A tryptophan is the only aromatic residue in this site on the acyl-CoA thioesterase of Xanthobacter tagetidis. It sits in a loop just ahead of a lysine and an arginine, on a surface that mixes loops, strands and a little helix. Here we follow an antibody Fv through a series of edits against that surface.

Target sequence: MERAQDSAGAPEPGAPVSLDIKVRFSDLDASGHLNNANIVKYIEEARILYYKTVTGMAIPRDLDHWVLAEILVSYRAVGRFDDDIRITIKVPWIKRSSAGWAFTLTRLADGALIAEGSGVHVHVDQATGRGSAIPDRWRQAILDHEGIATGAPAG

Starting Fv: VH: QVQLVQSGGEVKKPGASVKVSCKASGYTFTSYDLSWVRQAPGQGLEWMGWIAVNSGTKNYEQKFQGRVTMTTDTSTGTAYMELRSLTSDDTAVYYCAREKAIVFGPPQEDDEQVWGQGTTVTVSS VL: DIQLTQSPDSLAVSLGERATINCKSSQSFKYDSPLANDLAWYQQKPGQPPKLLIYWVSKRYSGVPDRFSGSGSGTDFTLTISSLQAEDVAVYYCQQEFQAPDTFGGGTKVDIK

Predicted structure:
């Protein structure tokens, strides 16, 4: 996997977080196309980048607080060996213990939409494994970055 | 047998504070978030905030920022909501509620939202 | 914040007749995830806290009679009681949990005519 060579530095406030990944031979299925399962892995990498750059989470430690509850991927076009794919990810909504994710995967060479979709990530209390309120520091960072207006916590 | 039992009704003067208690039983207190909701006479329900019992994380509705404090005492299994600088507009029934902890599936009977019986707070001069 | 507007404020319905309650949100829910479209209906009888009837727009909670149904999408949601019973006299609230903070509709009082 290509590491954050193309994604260094904090994103501009309000800008979608993006990660560029080059499709490797090992990412292909038996038909020679980018494997649908690896598309899900690319989305996870983009989500990790979002956590690191927008919220300042300590990776991997803080990831234990989060579980994927749902992912919907619409596969629009095939990816091929050596394509450069841009994964763009944002958070359109946030609840007490969960946040919604939206993402697109585009081929840089021609702008083709490879895949798009959404998912739900749930904050859990490590001791119980049950959903619990997202800590204010992460909640506020996401709200500020995405431009979602709410009342400010008193702290 | 899950229960939330709230403190008794109170009459307060404008400018005073009120602290409502909510005693939990029949479940592991630290495993669930709690919320506070109020209902003024003849009005609908108004969400006030929530508290994550285990972490202490709190989120208050904007109109209550600076006037409300939500706390818990894990040794007694009791949650508290204190509302300061009371006005007649704060006359309401105040409820505590246990939030569901399974947030990505259908509600389960052992994880359903559970409400206290309500505490009437009357603010009059 | 998402505002929920219920209509009517009250209605009187004869026993065995249909009651229809509307809830309109200030924002459309754009995502096709049940976890994102968390619109619920509650029943509150006098002197009691609210009880859950419907979750995810249209799913009946355990133990809720078949006469209760929910429907809707986008900004417009409906609770229907197909054949009103005496025990259905209550105030009904819609609630959204799509975007924090949670918000409730203003309530609809249902009485027997």
């Amino acid at each position: 996997m290509e590491r954050a060579q193309d994604s260094a530095g904090a994103p501009e406030p309000g800008a979608p977080v993006s990660l560029d990944i080059k499709v490797r031979f090992s990412d292909l299925d038996a038909s020679g196309h980018l494997n649908n399962a690896n598309i899900v892995k690319y989305i996870e990498e983009a989500r990790i980048l979002y956590y690191k750059t927008v919220t300042g989470m300590a990776i991997p430690r803080d990831l234990d607080h989060w579980v994927l509850a749902e992912i919907l991927v619409s596969y629009r076009a095939v990816g091929r060996f050596d394509d450069d794919i841009r994964i763009t990810i944002k958070v359109p909504w946030i609840k007490r213990s969960s946040a919604g994710w939206a993402f697109t995967l585009t081929r840089l060479a021609d702008g083709a939409l490879i895949a798009e979709g959404s998912g739900v990530h749930v904050h859990v209390d490590q001791a119980t494994g049950r959903g619990s309120a997202i800590p204010d520091r992460w909640r506020q960072a996401i709200l500020d970055h995405e431009g979602i207006a709410t009342g400010a916590p008193a702290g | 047998q899950v229960q939330l039992v709230q403190s008794g009704g109170e009459v307060k003067k404008p400018g005073a504070s009120v602290k409502v208690s909510c005693k939990a039983s029949g479940y592991t207190f630290t495993s669930y978030d709690l919320s506070w909701v109020r209902q003024a006479p003849g009005q609908g329900l108004e969400w006030m905030g929530w508290i994550a019992v285990n972490s202490g994380t709190k989120n208050y509705e904007q109109k209550f920022q600076g006037r409300v404090t939500m706390t818990t005492d894990t040794s007694t299994g009791t949650a508290y909501m204190e509302l300061r600088s009371l006005t007649s507009d704060d006359t309401a029934v105040y409820y505590c509620a246990r939030e569901k902890a399974i947030v990505f599936g259908p509600p389960q009977e052992d994880d359903e939202q559970v409400w206290g019986q309500g505490t009437t707070v009357t603010v009059s001069s | 914040d998402i505002q929920l507007t219920q209509s009517p404020d009250s209605l009187a319905v004869s026993l065995g007749e249909r009651a229809t309650i509307n809830c309109k949100s200030s924002q459309s829910f754009k995502y096709d995830s049940p976890l994102a479209n968390d619109l619920a209906w509650y029943q509150q009888k006098p002197g009691q806290p609210p009880k859950l009837l419907i979750y995810w727009v249209s799913k009946r909670y355990s133990g809720v009679p078949d006469r209760f149904s929910g429907s809707g999408s986008g900004t417009d949601f409906t609770l229907t009681i197909s054949s009103l019973q005496a025990e259905d006299v209550a105030v009904y609230y819609c609630q959204q949990e799509f975007q924090a903070p949670d918000t409730f509709g203003g309530g609809t009082k249902v009485d027997i005519k």

All structures and outcomes below are computed, so each verdict describes the quality of a predicted interface that no experiment has tested. HC and LC mark the antibody's heavy and light chains, and residues without a chain label belong to the target. Numbering runs sequentially along each chain. Every variant is built on, and compared with, the best design so far, called the parent.

## Variant 1: LC Ala36→Lys

LC Ala36→Lys, in CDR-L1, is predicted to be beneficial. The starting Fv cannot be placed reliably on the target, so there are no earlier contacts to compare. The lysine adds reach and a positive charge but has no consistent partner at this stage, leaving the gain unexplained. This variant becomes the parent.

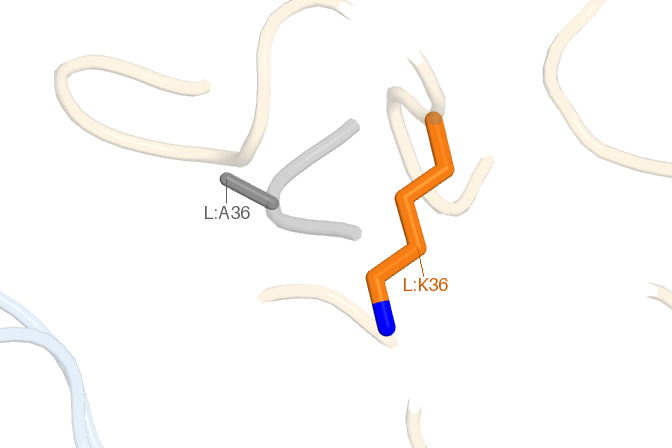
LC Ala36→Lys with the old binder laid onto the new pose, the old side chain in gray and the new in orange; target residues, blue in these close-ups, are too distant to appear here. Only one of the repeated predictions is pictured each time, with dashes for its possible hydrogen bonds; some don't hold up in repeat predictions, and the text doesn't count them.

## Variant 2: HC Glu99→Tyr

HC Glu99→Tyr, in CDR-H3, is predicted to be severely damaging. The parent's glutamate lies against target Arg96, whereas the tyrosine variant has no dependable placement. An acid is a natural neighbor for arginine, and a bulky neutral ring probably suits that spot poorly. The glutamate stays.

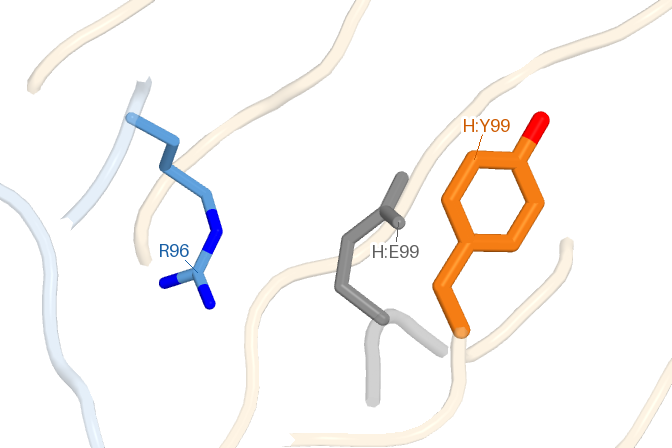
HC Glu99→Tyr beside target Arg96.

## Variant 3: LC Phe29→Tyr

In CDR-L1, LC Phe29→Tyr is predicted to be very harmful. The phenylalanine has no regular contact with the target in this parent, yet adding a hydroxyl leaves the whole pose uncertain. The contacts do not say why, and the edit is dropped.

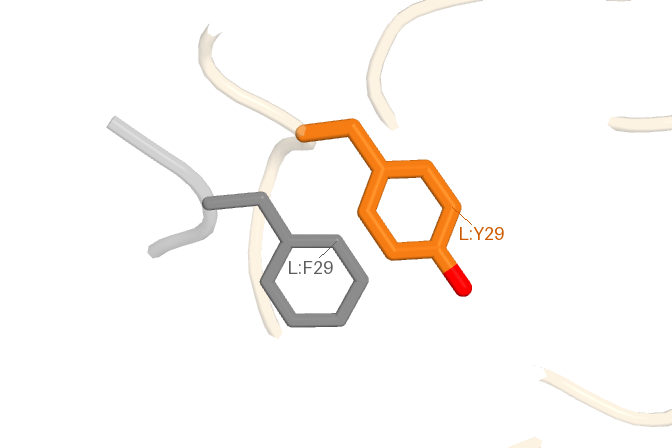
LC Phe29→Tyr, with no target residue near enough to draw.

## Variant 4: HC Gln108→Arg + LC Pro101→Tyr

Together, HC Gln108→Arg + LC Pro101→Tyr are predicted to be highly advantageous. Neither old residue engages the target consistently. Now the arginine in CDR-H3 reaches target Thr128, and the tyrosine in CDR-L3 rests against Thr150 and Gly151.

The Fv also shifts. HC Trp50 meets Ala133, HC Thr57 meets Asp136, and HC Glu99 forms a salt bridge with Arg96. In exchange, HC Tyr32 loses its hydrogen bond to Arg130, and HC Asp33 lets go of Ser132. The larger side chains may support this pose by reaching separate target loops, though neither edit can be credited alone. Both are carried forward.

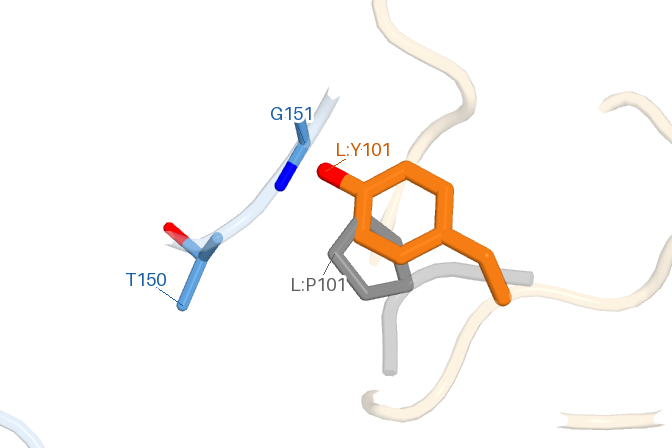
LC Pro101→Tyr with target Thr150 and Gly151.

## Variant 5: HC Asp111→Asn

HC Asp111→Asn, in CDR-H3, is predicted to be deleterious. The aspartate forms a salt bridge with target Arg130, which the similarly sized but neutral asparagine only grazes. CDR-L3 gains contacts with Pro92, Ile94 and Ile148, but HC Glu99 loses its bridge to Arg96 and HC Asp33 its hydrogen bond to the Ala133 backbone. The charge appears to matter, and the aspartate is retained.

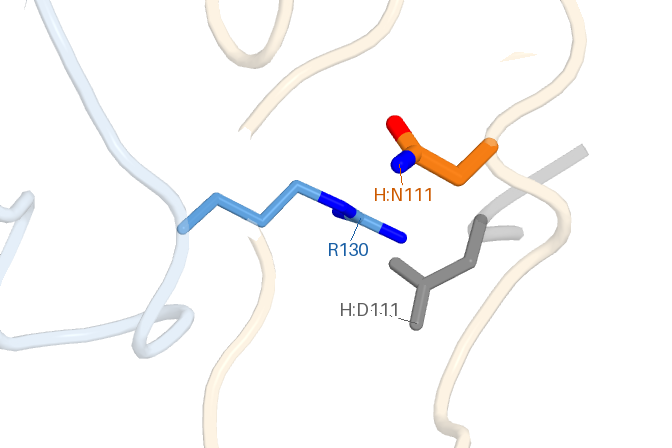
HC Asp111→Asn next to target Arg130.

## Variant 6: LC Ser33→Ala

The CDR-L1 edit LC Ser33→Ala is predicted to be strongly damaging. Serine hydrogen-bonds to target Glu70, and alanine, lacking the hydroxyl, hardly meets it. LC Tyr31 also loses its bond to Glu116 and LC Leu35 leaves Val120, although LC Phe29 picks up Lys95. The serine, which stays, may hold the loop in position over the target's strands.

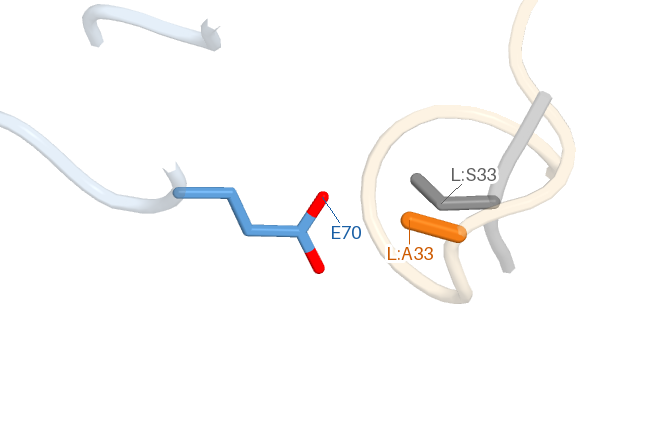
LC Ser33→Ala and target Glu70.

## Variant 7: HC Ile102→Asn

HC Ile102→Asn is predicted to be harmful. This CDR-H3 isoleucine leans on target Val122 while its backbone hydrogen-bonds to that of Gly131. Asparagine keeps neither contact, and its neighbors step in, HC Ala101 at Gly131 and HC Val103 at Val122. HC Tyr32 gains a hydrogen bond to Arg130, but bonds from HC Phe104 to Gly129 and LC Tyr31 to Glu116 disappear. A polar amide seems a poor match for the valine, so that the loop rearranges. The parent stands.

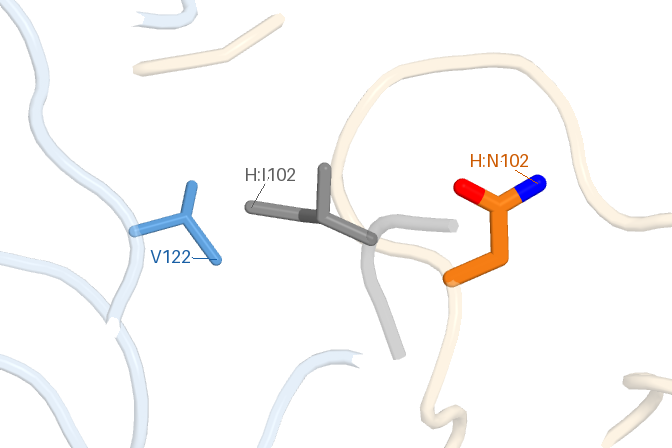
HC Ile102→Asn shown with target Val122.

## Variant 8: HC Tyr32→Trp

In CDR-H1, HC Tyr32→Trp is predicted to be neutral. Both rings lie against target Arg130, which gains a hydrogen bond from the HC Ser31 backbone and loses its contact with HC Val103. Either aromatic surface appears adequate beside the arginine. With no clear gain, tyrosine remains.

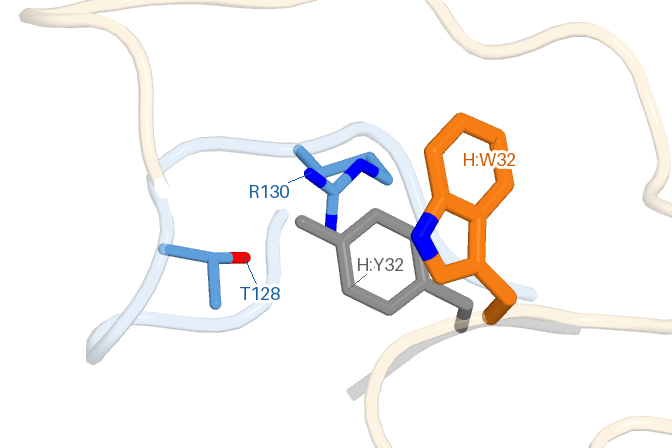
HC Tyr32→Trp near target Thr128 and Arg130.

## Variant 9: LC Leu35→Phe

LC Leu35→Phe, in CDR-L1, is predicted to be deleterious. Both side chains touch target Ala69, Glu70 and Val120, so the ring finds no new partner, and LC Tyr31 loses its hydrogen bond to Glu116. The added bulk may nudge the rest of the loop. Leucine is kept.

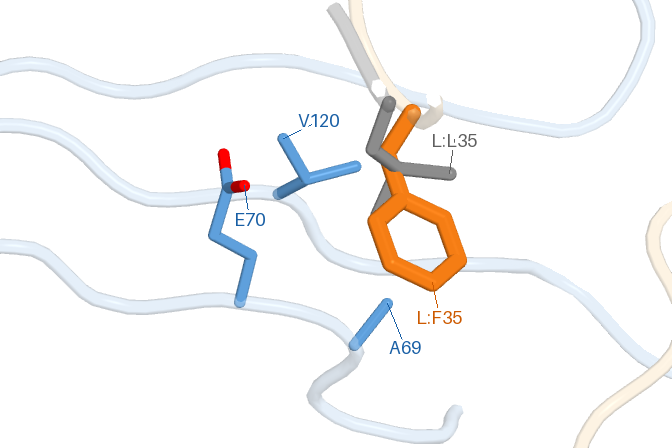
LC Leu35→Phe with target Ala69, Glu70 and Val120.

## Variant 10: HC Thr57→Asp

HC Thr57→Asp, in CDR-H2, is predicted to be helpful. Threonine touches and hydrogen-bonds to target Asp136. Aspartate stays in contact and bonds to that residue's backbone, but also brings two negative charges close together. The backbone bond might outweigh the repulsion, though the contacts do not clearly account for the gain. This is the new parent.

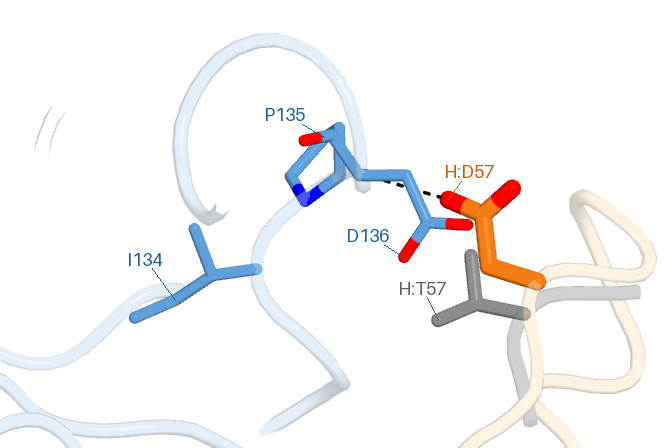
HC Thr57→Asp alongside target Ile134, Pro135 and Asp136.

## Variant 11: LC Phe29→Tyr

On the current parent, LC Phe29→Tyr is predicted to be damaging. The phenylalanine now sits against target Trp93. Tyrosine keeps that contact and adds Lys95, but LC Tyr31 comes away from Gly117. The hydroxyl may subtly change how CDR-L1 settles, and it is not adopted.

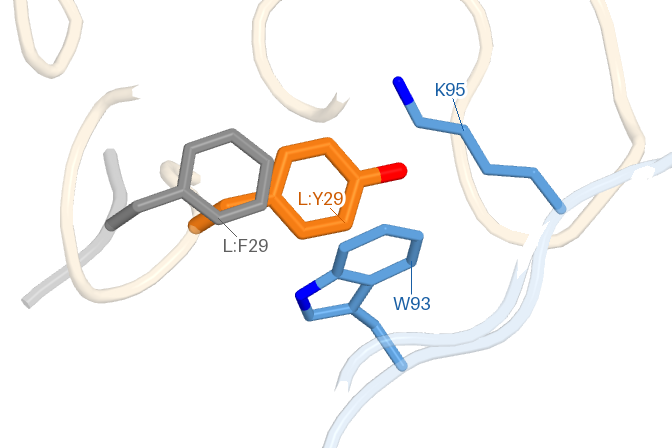
LC Phe29→Tyr beside target Trp93 and Lys95.

## Variant 12: LC Tyr101→Leu

The CDR-L3 edit LC Tyr101→Leu is predicted to be harmful. Tyrosine covers target Thr150 in this parent, while leucine touches Gly151 instead, and LC Leu35 gains a contact with Glu70. A broad ring plausibly fits this target loop better than a branched aliphatic side chain. Tyrosine stays.

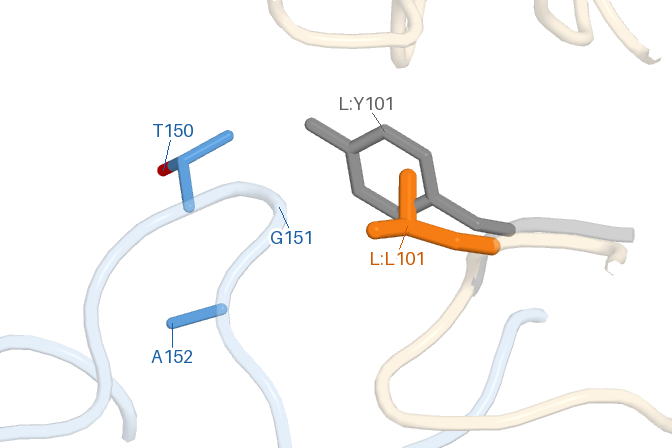
LC Tyr101→Leu with target Thr150, Gly151 and Ala152.

## Variant 13: LC Leu35→Phe

With HC Asp57 in place, LC Leu35→Phe is predicted to be highly deleterious. Leucine contacts target Ala69 and Val120. Phenylalanine adds Glu70 and Val122, and both its backbone and that of LC Glu97 bond to Lys95.

Its neighbors lose out: LC Phe29 leaves Trp93, LC Tyr31 leaves Gly117, and LC Lys36 gives up the salt bridge it has by now formed with Glu70. In both backgrounds, the larger ring seems to fit at the expense of the rest of CDR-L1. The parent is unchanged.

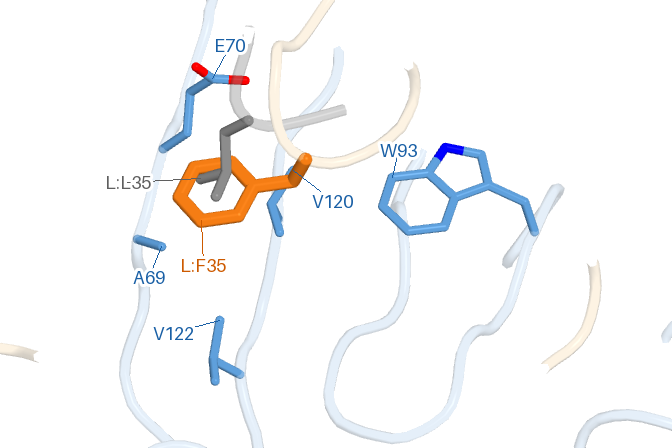
LC Leu35→Phe among target Ala69, Glu70, Trp93, Val120 and Val122.

## Variant 14: HC Ala101→Pro + LC Phe29→Tyr

The combination HC Ala101→Pro + LC Phe29→Tyr is predicted to be damaging. Each position keeps its target partner, Arg130 and Trp93 respectively. However, Arg96 loses both its salt bridge with HC Glu99 and its hydrogen bond to the HC Lys100 backbone. Proline could be constraining that stretch of CDR-H3, but the tyrosine is unfavorable by itself, so proline's share is unknown. Neither edit is kept.

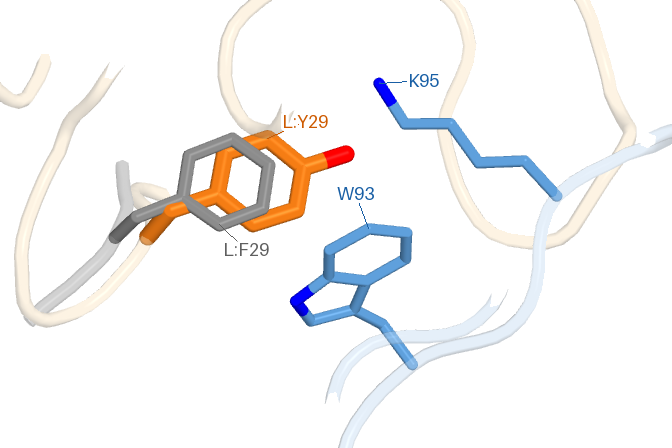
LC Phe29→Tyr from this pair, with target Trp93 and Lys95.

## Variant 15: HC Arg108→Ile

HC Arg108→Ile is predicted to be harmful. Arginine extends from CDR-H3 to target Thr128, whereas isoleucine makes no lasting contact. The original glutamine also lacked one in the earlier pose, which suggests that reach matters, though charge could contribute. Arginine remains.

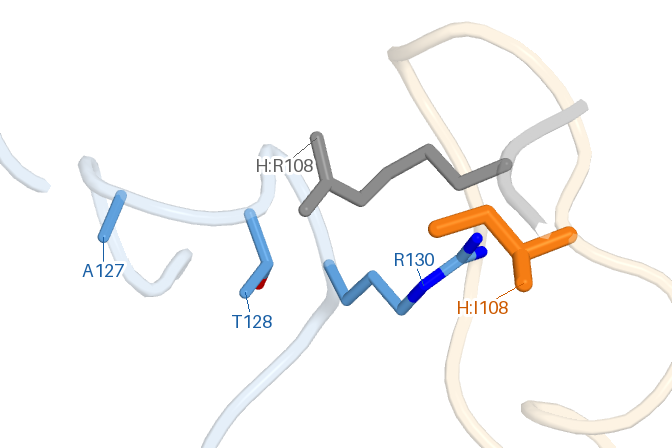
HC Arg108→Ile near target Ala127, Thr128 and Arg130.

## Variant 16: LC Tyr31→Phe + LC Ser33→Thr

In CDR-L1, LC Tyr31→Phe + LC Ser33→Thr is predicted to be deleterious. Phenylalanine preserves the ring's contacts with target Leu72, Gly117 and Ser118 but cannot hydrogen-bond to Glu116. Threonine maintains the bond to Glu70, which LC Leu35 now touches too. The missing tyrosine hydroxyl is a plausible cause, but threonine's extra methyl cannot be ruled out. The pair is set aside.

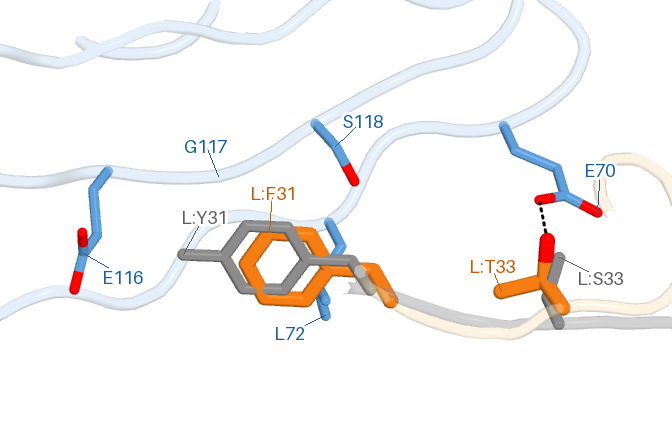
LC Tyr31→Phe + LC Ser33→Thr with target Glu70, Leu72, Glu116, Gly117 and Ser118.

## Variant 17: HC Asp111→Glu

HC Asp111→Glu is predicted to be damaging. Glutamate keeps the charge and still touches target Arg130, but the salt bridge is gone. Taken with the asparagine result, this suggests that the position needs both a carboxylate and aspartate's shorter reach. The aspartate stays.

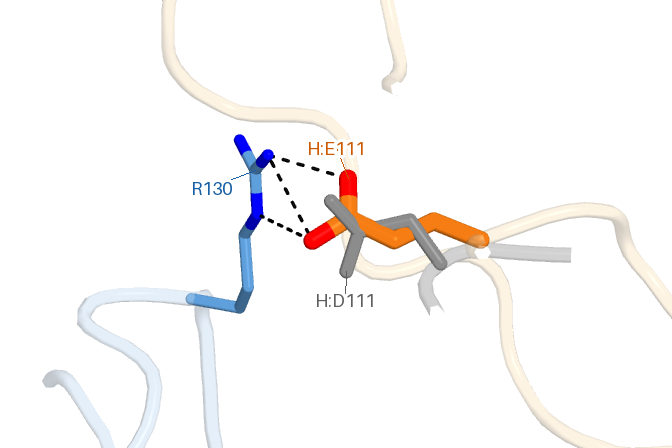
HC Asp111→Glu and target Arg130.

## What the predictions favor

The best design is variant 10, which carries HC Thr57→Asp + HC Gln108→Arg + LC Ala36→Lys + LC Pro101→Tyr. Its interface is modelled with confidence and is predicted to be far better than that of the starting Fv.

Final Fv: VH: QVQLVQSGGEVKKPGASVKVSCKASGYTFTSYDLSWVRQAPGQGLEWMGWIAVNSGDKNYEQKFQGRVTMTTDTSTGTAYMELRSLTSDDTAVYYCAREKAIVFGPPREDDEQVWGQGTTVTVSS VL: DIQLTQSPDSLAVSLGERATINCKSSQSFKYDSPLKNDLAWYQQKPGQPPKLLIYWVSKRYSGVPDRFSGSGSGTDFTLTISSLQAEDVAVYYCQQEFQAYDTFGGGTKVDIK

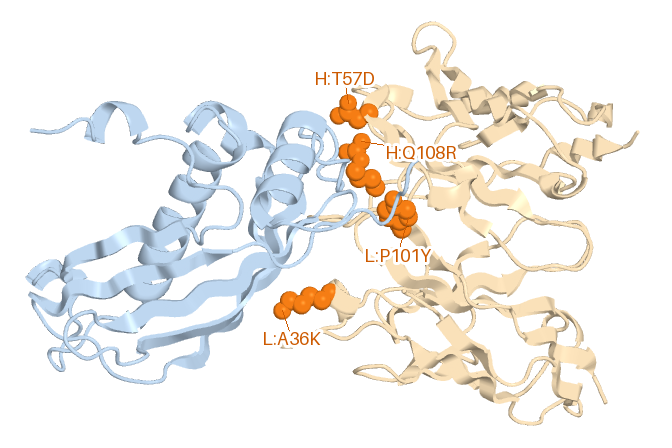
The whole final complex, with the target in pale blue, the binder in pale orange and side chains that differ from the start as orange spheres.

On the heavy-chain side, the predictions favor acids facing the target's arginines: HC Asp33 and HC Glu99 at Arg96, and HC Asp111 at Arg130, with either tyrosine or tryptophan at HC position 32. Hydrophobic HC Ile102 and HC Phe104 cover the patch around Val122. The target loops at Thr128 and Thr150 appear to suit the long HC Arg108 and the aromatic LC Tyr101. Aspartate is preferred to threonine at HC position 57, despite the neighboring Asp136.

Along CDR-L1, they favor hydroxyls on LC Tyr31 and LC Ser33 for Glu116 and Glu70, phenylalanine at LC position 29 against Trp93, and leucine at LC position 35 over Ala69 and Val120. LC Lys36, initially without a partner, ends up paired with Glu70 and resting on Trp93 and Val120, while LC Asp38 pairs with Lys95.

The predictions argue against removing the CDR-H3 acids that meet the arginines, lengthening HC Asp111, making HC Ile102 polar, stripping the hydroxyl from LC Ser33, or enlarging LC Phe29 or LC Leu35. On this surface, a side chain that gains contacts can still make a poorer predicted interface when its neighbors lose theirs.